# Side-chain requirements for an antibody against an ASCH domain-containing protein

The surface that the antibody covers on its target, an ASCH domain-containing protein, combines strands, loops and a short helical segment, with exposed aromatic rings lying among charged side chains. The binder is an Fv, made of heavy-chain and light-chain variable domains. All structures and outcomes here are computed rather than measured, so every statement about binding is a prediction from a modeled interface.

Target: MKYKVGDVVLVETFAGPKVHVRLKKRILKPKNGWGADGWDAQLIYKKEVDTLRKNGVPYKKDTKPVVFVFDWHIIKRKR

Starting design: VH: EVQLQESGPSLVKPSQTLSLTCSVTGVSITDDLWNWIRKFPGNKFEYMGYIDYYGIAQYNPSLKSRISFTRDTSKNQFYLKLNSVTTEDTATYYCAIGDFAIWGAGTTVTVSS VL: DVVMTQSPVSLPVSLGDQASISCRSSQSLESSDGKAGLHWFLQKPGQSPKLLIYKVSTRVSGVPDRFSGSGSGTDFTFKISRVEAEDLGVYFCFQTRRPRFTFGGGTKLEIK

The predicted pose of the binder on its target:
Amino acid sequence: MKYKVGDVVLVETFAGPKVHVRLKKRILKPKNGWGADGWDAQLIYKKEVDTLRKNGVPYKKDTKPVVFVFDWHIIKRKR
Amino acid sequence: EVQLQESGPSLVKPSQTLSLTCSVTGVSITDDLWNWIRKFPGNKFEYMGYIDYYGIAQYNPSLKSRISFTRDTSKNQFYLKLNSVTTEDTATYYCAIGDFAIWGAGTTVTVSS
Amino acid sequence: DVVMTQSPVSLPVSLGDQASISCRSSQSLESSDGKAGLHWFLQKPGQSPKLLIYKVSTRVSGVPDRFSGSGSGTDFTFKISRVEAEDLGVYFCFQTRRPRFTFGGGTKLEIK
Repeated sequence: MKYKVGDVVLVETFAGPKVHVRLKKRILKPKNGWGADGWDAQLIYKKEVDTLRKNGVPYKKDTKPVVFVFDWHIIKRKR
Repeated sequence: EVQLQESGPSLVKPSQTLSLTCSVTGVSITDDLWNWIRKFPGNKFEYMGYIDYYGIAQYNPSLKSRISFTRDTSKNQFYLKLNSVTTEDTATYYCAIGDFAIWGAGTTVTVSS
Repeated sequence: DVVMTQSPVSLPVSLGDQASISCRSSQSLESSDGKAGLHWFLQKPGQSPKLLIYKVSTRVSGVPDRFSGSGSGTDFTFKISRVEAEDLGVYFCFQTRRPRFTFGGGTKLEIK
């Protein structure tokens, strides 16, 4: 398994900016074939949340939301 | 078994807001991601975005200023709003479960004066 | 965005023929976690789209063995070993490797 709970990873976003998230919970969909495998992950840097909001993502002001991240949109582990 | 059904107006005037509902049976909408996709005349599909397990929407950037997704977990429905429509928004609109294994039958929306 | 190019646009066949459909992407769809994020679905006239193959080559449960997928990188192929009347319709590839999922233009499978 390449990634684990607690890892901070850089991810591609639909809005365009790449952001860092902390992996919180593994999400697997094995019964229905492909599934939307990925992670519940938390945005960790306020500046990146603010950038996403400026790019149209409807996050609440001054929050660090938990979001779903697809496996194949993870670029690399930060450390 | 899981089923999805789109509903909403078939005709919308330019500059108005298009509002669509996807009604889901057979699974709770909190248990998956939910997609909106549209198909233009000529078999051209466009992915519009999804609403995730937490009700957080992710949109195709080409639509980000005009589009919003919401959901109502008590009704097991999720919604699309597309503001300021033009004739170029004429399409068949589909909802689909997160792995795209199940789609609704689609609802055709014409934007015309 | 990743541009997906399907060929041919129309594929006339006789029942029992093999059919082969190409899908090419403008960027690699390879993933560090396994098979490429390239998928195939069918839409018959007046019906909902139906997912057939995901992650290049994995058939959705209940999809007959005559349907198969292959390829890697930027070049992918969908095949029907022996076309049946129920297979007619428009086939699409699409990719989920990059966040803005994109679709091929479709290939109409029709009788000669």

Numbering is sequential along each chain and follows no antibody convention. On the target, F14 and W34 lie in separate loops, F68 and F70 in a strand, and W72 and H73 in the helical segment. Each mutant is made from and compared with the best design so far, and its mutations are carried forward only where stated.

## The light-chain loops and the aromatic surface

The first mutant combines heavy-chain D99P with light-chain R97L and P99L and is predicted to be deleterious. Beforehand, heavy-chain D99 touches target W34, while in CDR-L3, R97 hydrogen-bonds to target W72 and H73 and P99 rests against E12, T13, F14 and H73. The mutant cannot be placed reliably, so which contacts survive is unknown.

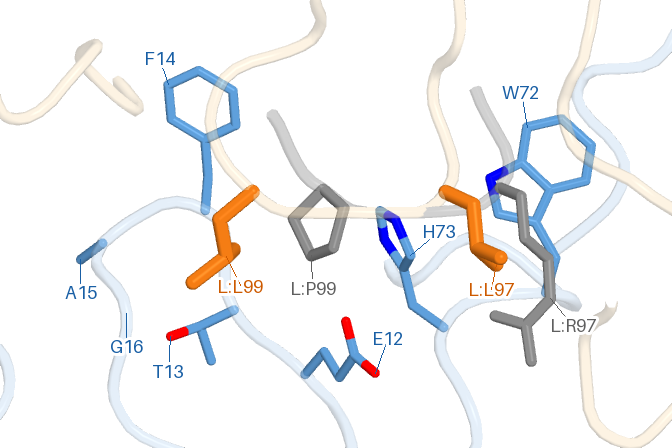
Light-chain P99L and R97L near target E12, F14, W72 and H73, with old side chains in gray, new ones in orange and target residues in blue. In every panel, a dashed line is a polar contact in that particular model; the text goes by what most predictions agree on, which may be fewer bonds.

Light-chain A36S, G37M and F101W together are computed to be favorable. In CDR-L1, methionine reaches target W34 and W72 where glycine made no stable contact, while position 36 stays uninvolved. The tryptophan in CDR-L3 keeps phenylalanine's contacts with target F14, F70 and H73, and heavy-chain D99 gains a hydrogen bond to the target G33 backbone. More nonpolar surface against the aromatic rings plausibly explains the gain. All three mutations are carried forward.

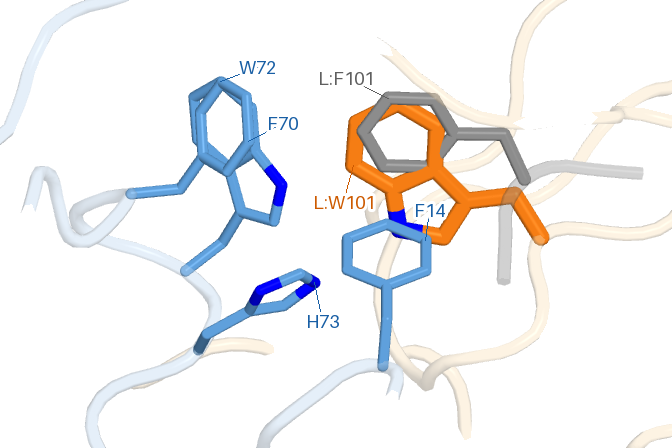
Light-chain F101W beside target F14, F70, W72 and H73.

## CDR-H2 and the target strands

The calculation strongly disfavors heavy-chain Y50D, Y53G and I56L. The original Y50 lies against target F14 and F70, Y53 against I27 and F68, and I56 against Y59. No dependable arrangement emerges for the mutant, but exchanging aromatic rings for a charge and a glycine probably leaves this hydrophobic surface poorly covered.

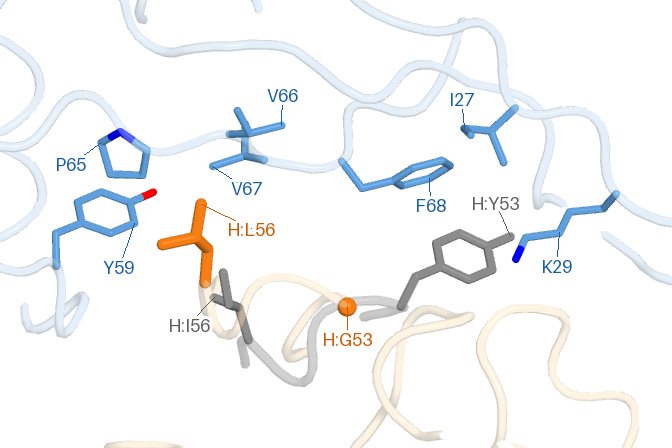
Heavy-chain I56L and Y53G with target I27, Y59, V67 and F68.

A mutant carrying heavy-chain I56P and light-chain M37G and W101P underperforms in silico. Heavy-chain position 56 lets go of target Y59, the restored glycine only grazes target W72, and light-chain P101 retains just a trace of contact with target F14. Hydrogen bonds gained elsewhere in CDR-H2 apparently cannot replace this packing.

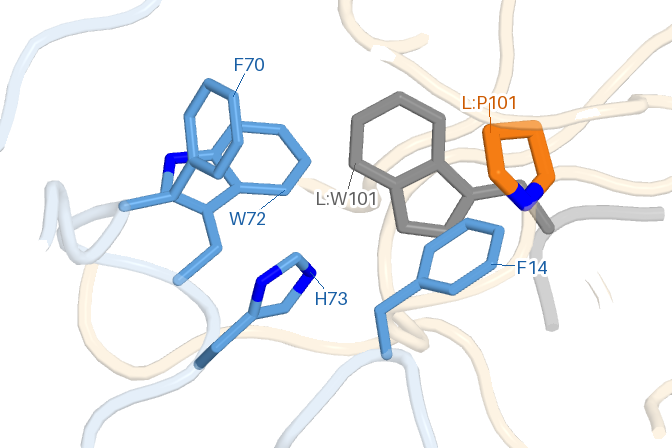
Light-chain W101P against target F14, F70, W72 and H73.

Heavy-chain D32L and Y50A with light-chain V60Q are predicted to be very harmful. Heavy-chain D32 and light-chain V60 previously only brush the target, so removal of the Y50 ring from target F14 and F70 is the likeliest cause. The mutant's placement is too uncertain to confirm this.

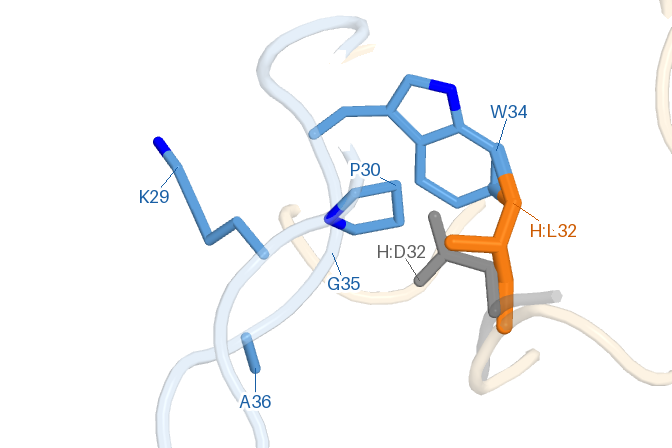
Heavy-chain D32L near target K29, P30 and W34.

The combination of heavy-chain Y54N and A57G with light-chain V60A is predicted to be beneficial. Asparagine preserves tyrosine's hydrogen bond to target D40 and its contact with V66, while the other new residues make little or no contact. Nearby, heavy-chain D52 gains a hydrogen bond to the target F68 backbone, and heavy-chain I56 meets target V67. A smaller side chain and a flexible glycine may let CDR-H2 settle against the strand. This becomes the best design so far.

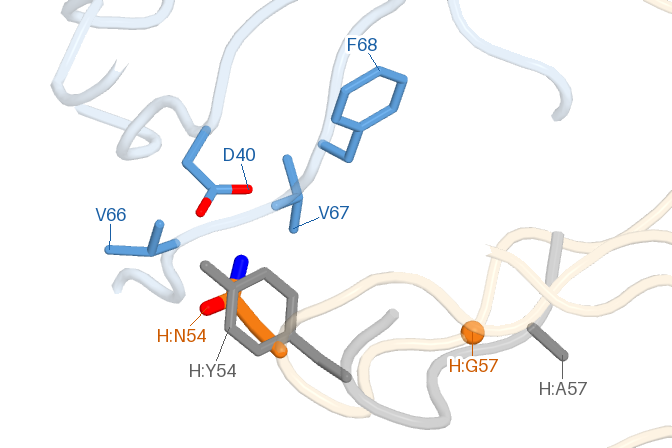
Heavy-chain Y54N and A57G alongside target D40, V66, V67 and F68.

## CDR-H3 and the loop around target W34

With heavy-chain I97Y and F100V and light-chain R100P, the design outperforms its parent in silico. Tyrosine lies along target K31 and hydrogen-bonds to it, where isoleucine had no lasting contact. Valine still meets target W34, and the proline, like the arginine, only skims target F14. Heavy-chain D99 gains hydrogen bonds to the backbone of target W34 and G35, although heavy-chain D32 loses its salt bridge to K29. A closer hold on this loop probably accounts for the improvement, and all three mutations are kept.

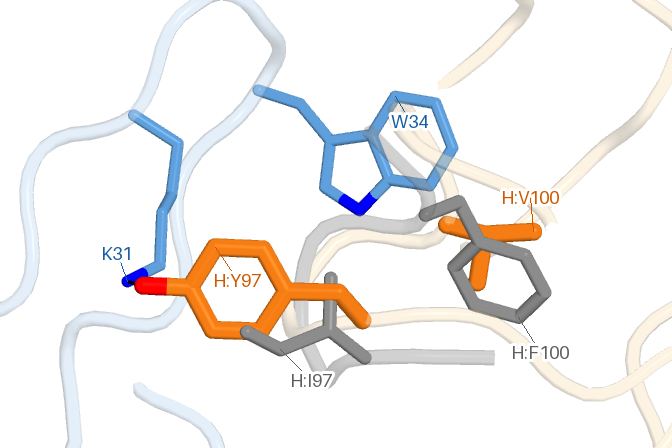
Heavy-chain F100V and I97Y with target K31 and W34.

Heavy-chain D99H and A101P, with the light-chain reversion P100R, are computed to be unfavorable. Histidine keeps the backbone hydrogen bonds, but its packing moves from target K31, G33, W34 and G35 to A36, F70 and W72. The new proline loses a faint contact with target N32, and light-chain M37 leaves W34. Looser packing around the loop may outweigh the restored arginine's hydrogen bond to the target F14 backbone.

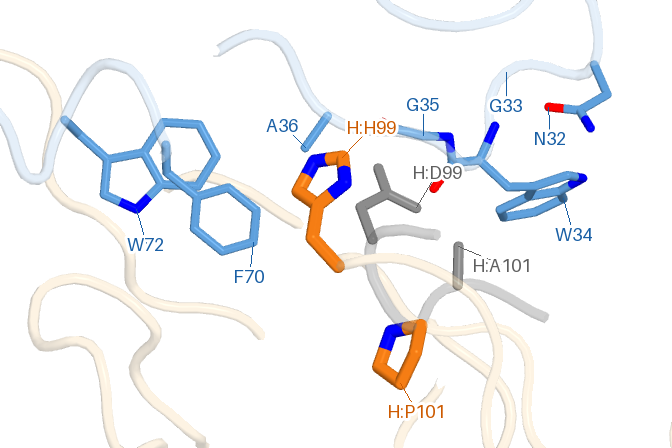
Heavy-chain D99H and A101P among target N32, W34, G35, F70 and W72.

Introducing heavy-chain D31I with light-chain Y54N and R97F is predicted to be highly deleterious. Heavy-chain position 31 loses its backbone hydrogen bond to target K29, and light-chain framework position 54 no longer covers target G33 and W34. Phenylalanine lies against target W72 but cannot reproduce the salt bridge that light-chain R97 makes with target E12 in the parent. Any of these losses could contribute.

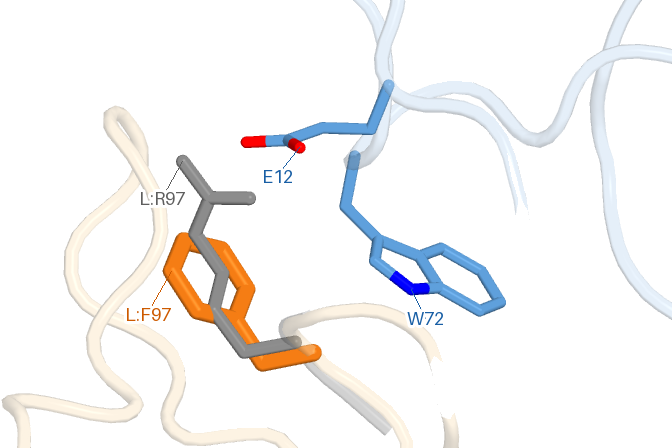
Light-chain R97F with target E12 and W72.

## Aromatic and polar contacts across both chains

Heavy-chain Y50W, Y59F and Y97S are strongly disfavored by the calculation. The aromatic replacements keep their target partners, F14 and F70 for position 50 and P58 for position 59. Serine, however, fails to reach target K31, and heavy-chain D99 loses its hydrogen bonds to W34 and G35. This suggests a loosened CDR-H3, although the bulkier tryptophan may carry its own cost.

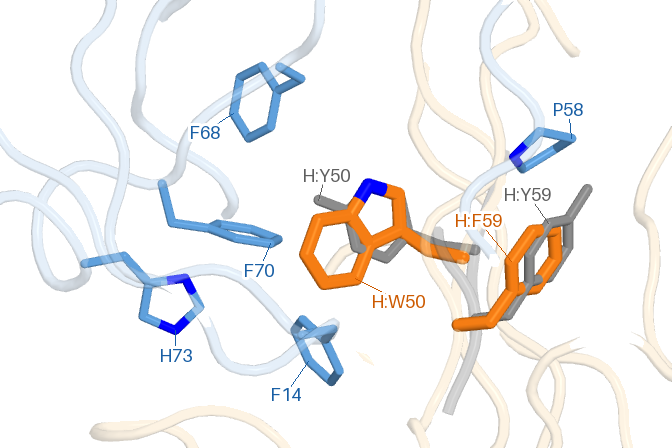
Heavy-chain Y50W and Y59F near target F14, P58 and F70.

A mutant with heavy-chain Y59L and light-chain F94S and R97K underperforms badly in silico. Leucine trades packing against target P58 for glancing contacts, and serine removes a ring from beside target W34, which also loses light-chain L51. Lysine keeps the hydrogen bond to the target W72 backbone but not the salt bridge with E12, so conserving a charge need not conserve its interaction.

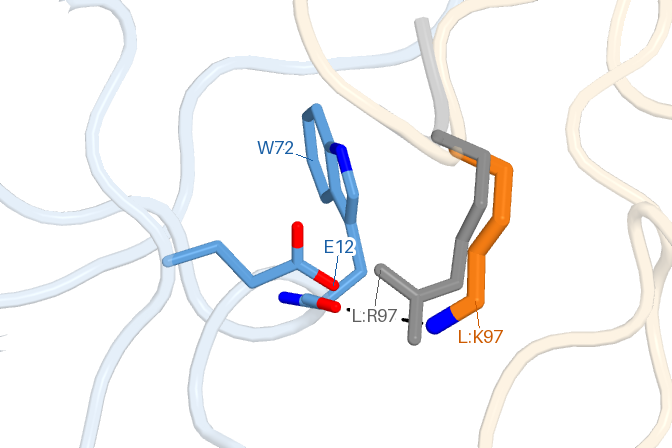
Light-chain R97K beside target E12 and W72.

The heavy-chain mutations D32E, Y53L and G98D are predicted to be harmful. Glutamate maintains the parent's salt bridge to target K31, and D98 adds packing there and a hydrogen bond to target N32. Leucine touches only target F68, whereas tyrosine spans I27, K29 and F68. That reduced coverage, or the loss of glycine's flexibility in CDR-H3, may outweigh the additions.

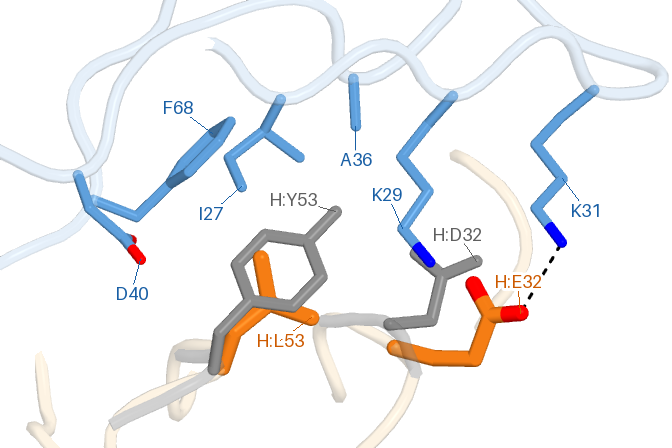
Heavy-chain Y53L and D32E with target I27, K29, K31 and F68.

The calculation disfavors heavy-chain D31N and N54S combined with light-chain W101Y. Position 31 keeps its backbone hydrogen bond to target K29, but serine appears too short to reach target D40 and V66. Tyrosine retains target F14 and the hydrogen bond to H73 while losing F70, which the broader tryptophan covers. The bond between heavy-chain D52 and the target strand also disappears.

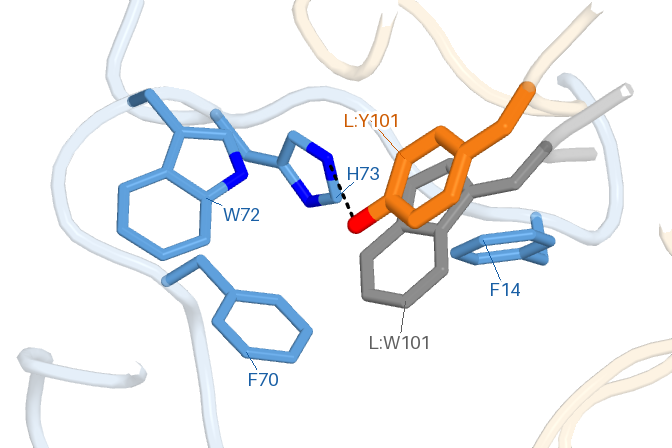
Light-chain W101Y facing target F14, F70, W72 and H73.

Heavy-chain D52E with light-chain P99Q and P100A is computed to be unfavorable. Glutamate reproduces aspartate's contacts with target F68, though neighboring heavy-chain N54 switches its hydrogen bond from target D40 to the V66 backbone. Glutamine keeps target F14 but loses E12, T13 and H73, and alanine gives up a marginal contact. The rigid prolines may help shape CDR-L3 to this surface.

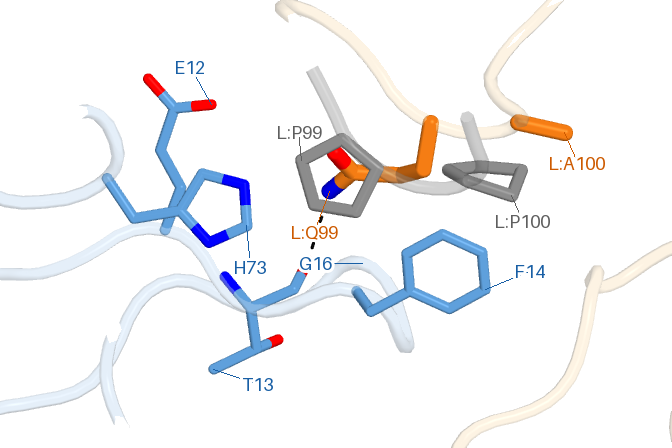
Light-chain P99Q and P100A near target E12, T13, F14 and H73.

## The pocket for target W34 and its surroundings

Light-chain H39M, Y54Q and A60N are predicted to be severely deleterious. Both original rings lie against target W34, with the tyrosine also covering G33, and neither replacement holds a contact. Target W34 instead meets light-chain N60 and heavy-chain Y97, A101 and I102, an arrangement that seems a poor substitute for its aromatic pocket.

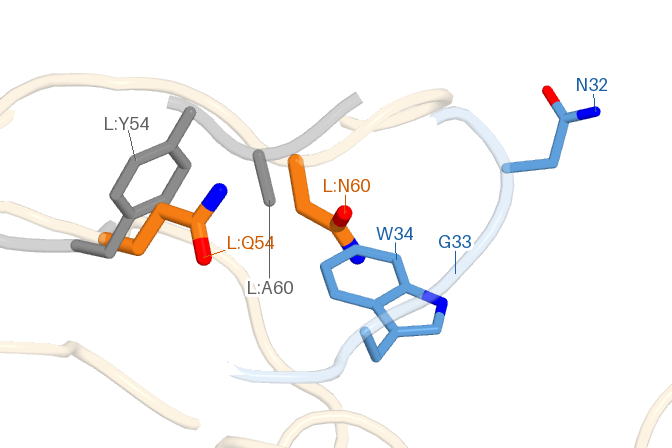
Light-chain Y54Q and A60N with target N32, G33 and W34.

Combining heavy-chain Y50W and D52I with light-chain F94N is computed to be highly unfavorable. Tryptophan again retains target F14 and F70. Isoleucine touches target F68 but has no polar side chain to bond to its backbone, and the adjacent CDR-H2 contacts rearrange. Asparagine scarcely reaches target W34, so both the strand and the pocket are probably compromised.

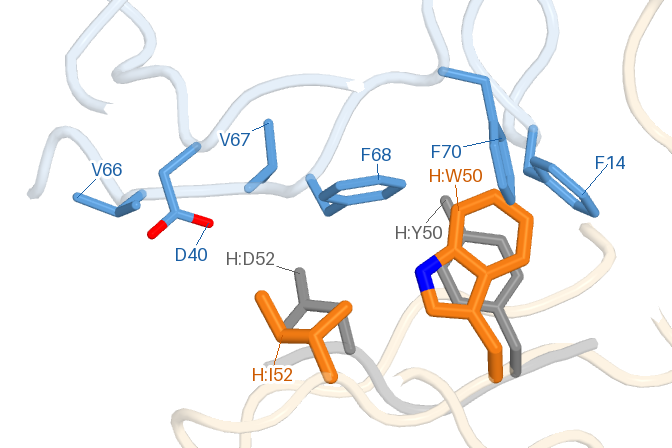
Heavy-chain Y50W and D52I beside target F14, D40, F68 and F70.

The mutant bearing heavy-chain N54G and D99L and light-chain S61I is strongly disfavored by the calculation. Glycine abandons target D40 and V66. Leucine moves toward target A36, F70 and W72 without aspartate's hydrogen bonds to W34 and G35, and isoleucine loses serine's backbone hydrogen bond to target N32. The new hydrophobic contacts apparently do not repay these polar losses.

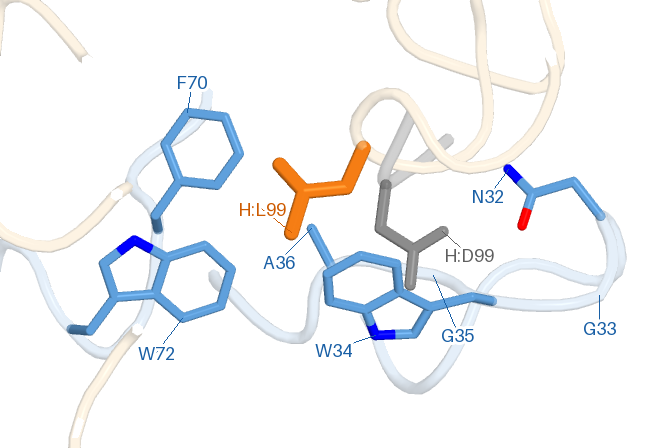
Heavy-chain D99L among target W34, G35, A36, F70 and W72.

Heavy-chain L33K with light-chain H39P and Y54E is predicted to be very harmful. Lysine keeps target F70 but loses F68, and both light-chain positions release target W34. Glutamate forms a salt bridge with target K29, but the antibody shifts and heavy-chain D52 leaves the strand. Charges at these packing positions, together with a backbone-constraining proline, probably disrupt the original fit.

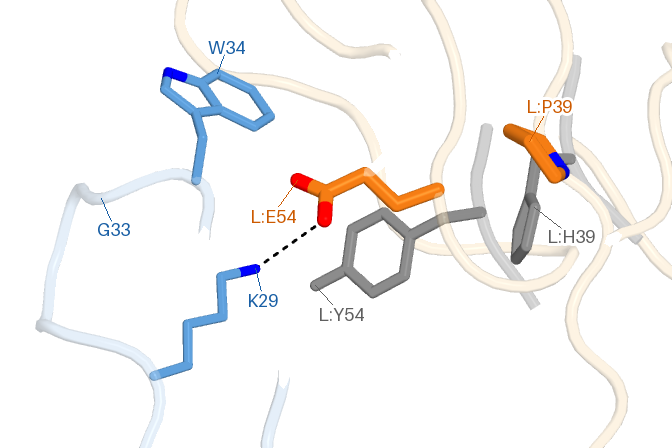
Light-chain Y54E and H39P near target K29, G33 and W34.

## What the target asks of a binder

The best design overall is the seventh mutant, which carries heavy-chain Y54N, A57G, I97Y and F100V and light-chain A36S, G37M, V60A, R100P and F101W. It far outperforms the starting design in silico, although its interface is predicted with only moderate confidence.

Final design: VH: EVQLQESGPSLVKPSQTLSLTCSVTGVSITDDLWNWIRKFPGNKFEYMGYIDYNGIGQYNPSLKSRISFTRDTSKNQFYLKLNSVTTEDTATYYCAYGDVAIWGAGTTVTVSS VL: DVVMTQSPVSLPVSLGDQASISCRSSQSLESSDGKSMLHWFLQKPGQSPKLLIYKVSTRASGVPDRFSGSGSGTDFTFKISRVEAEDLGVYFCFQTRRPPWTFGGGTKLEIK

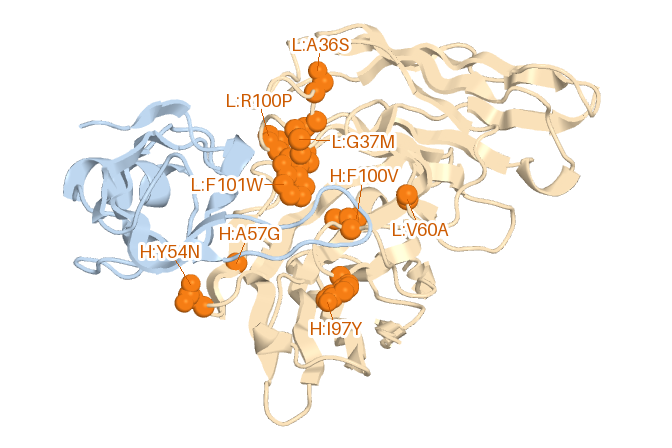
The final complex, with the target in pale blue, the binder in pale orange and side chains that differ from the start as orange spheres.

Because the mutations always come in groups, preferences at single positions remain inferences. The predictions favor a largely aromatic enclosure for target W34, built from light-chain H39, Y54 and F94 and supplemented by the nonpolar light-chain M37 and heavy-chain V100. Across target F14, F68, F70 and H73, they favor tyrosines at heavy-chain 50 and 53, leucine at heavy-chain 33, proline at light-chain 99 and a broad tryptophan at light-chain 101.

Around this packing, the predictions favor polar groups with the appropriate reach: heavy-chain D52 and D99 for the target backbone, heavy-chain N54 for target D40, heavy-chain Y97 for target K31 and light-chain R97 for target E12. They disfavor designs that strip rings from the W34 pocket, put charges at hydrophobic contacts, or replace the backbone-binding aspartates with nonpolar residues, even when new contacts appear elsewhere.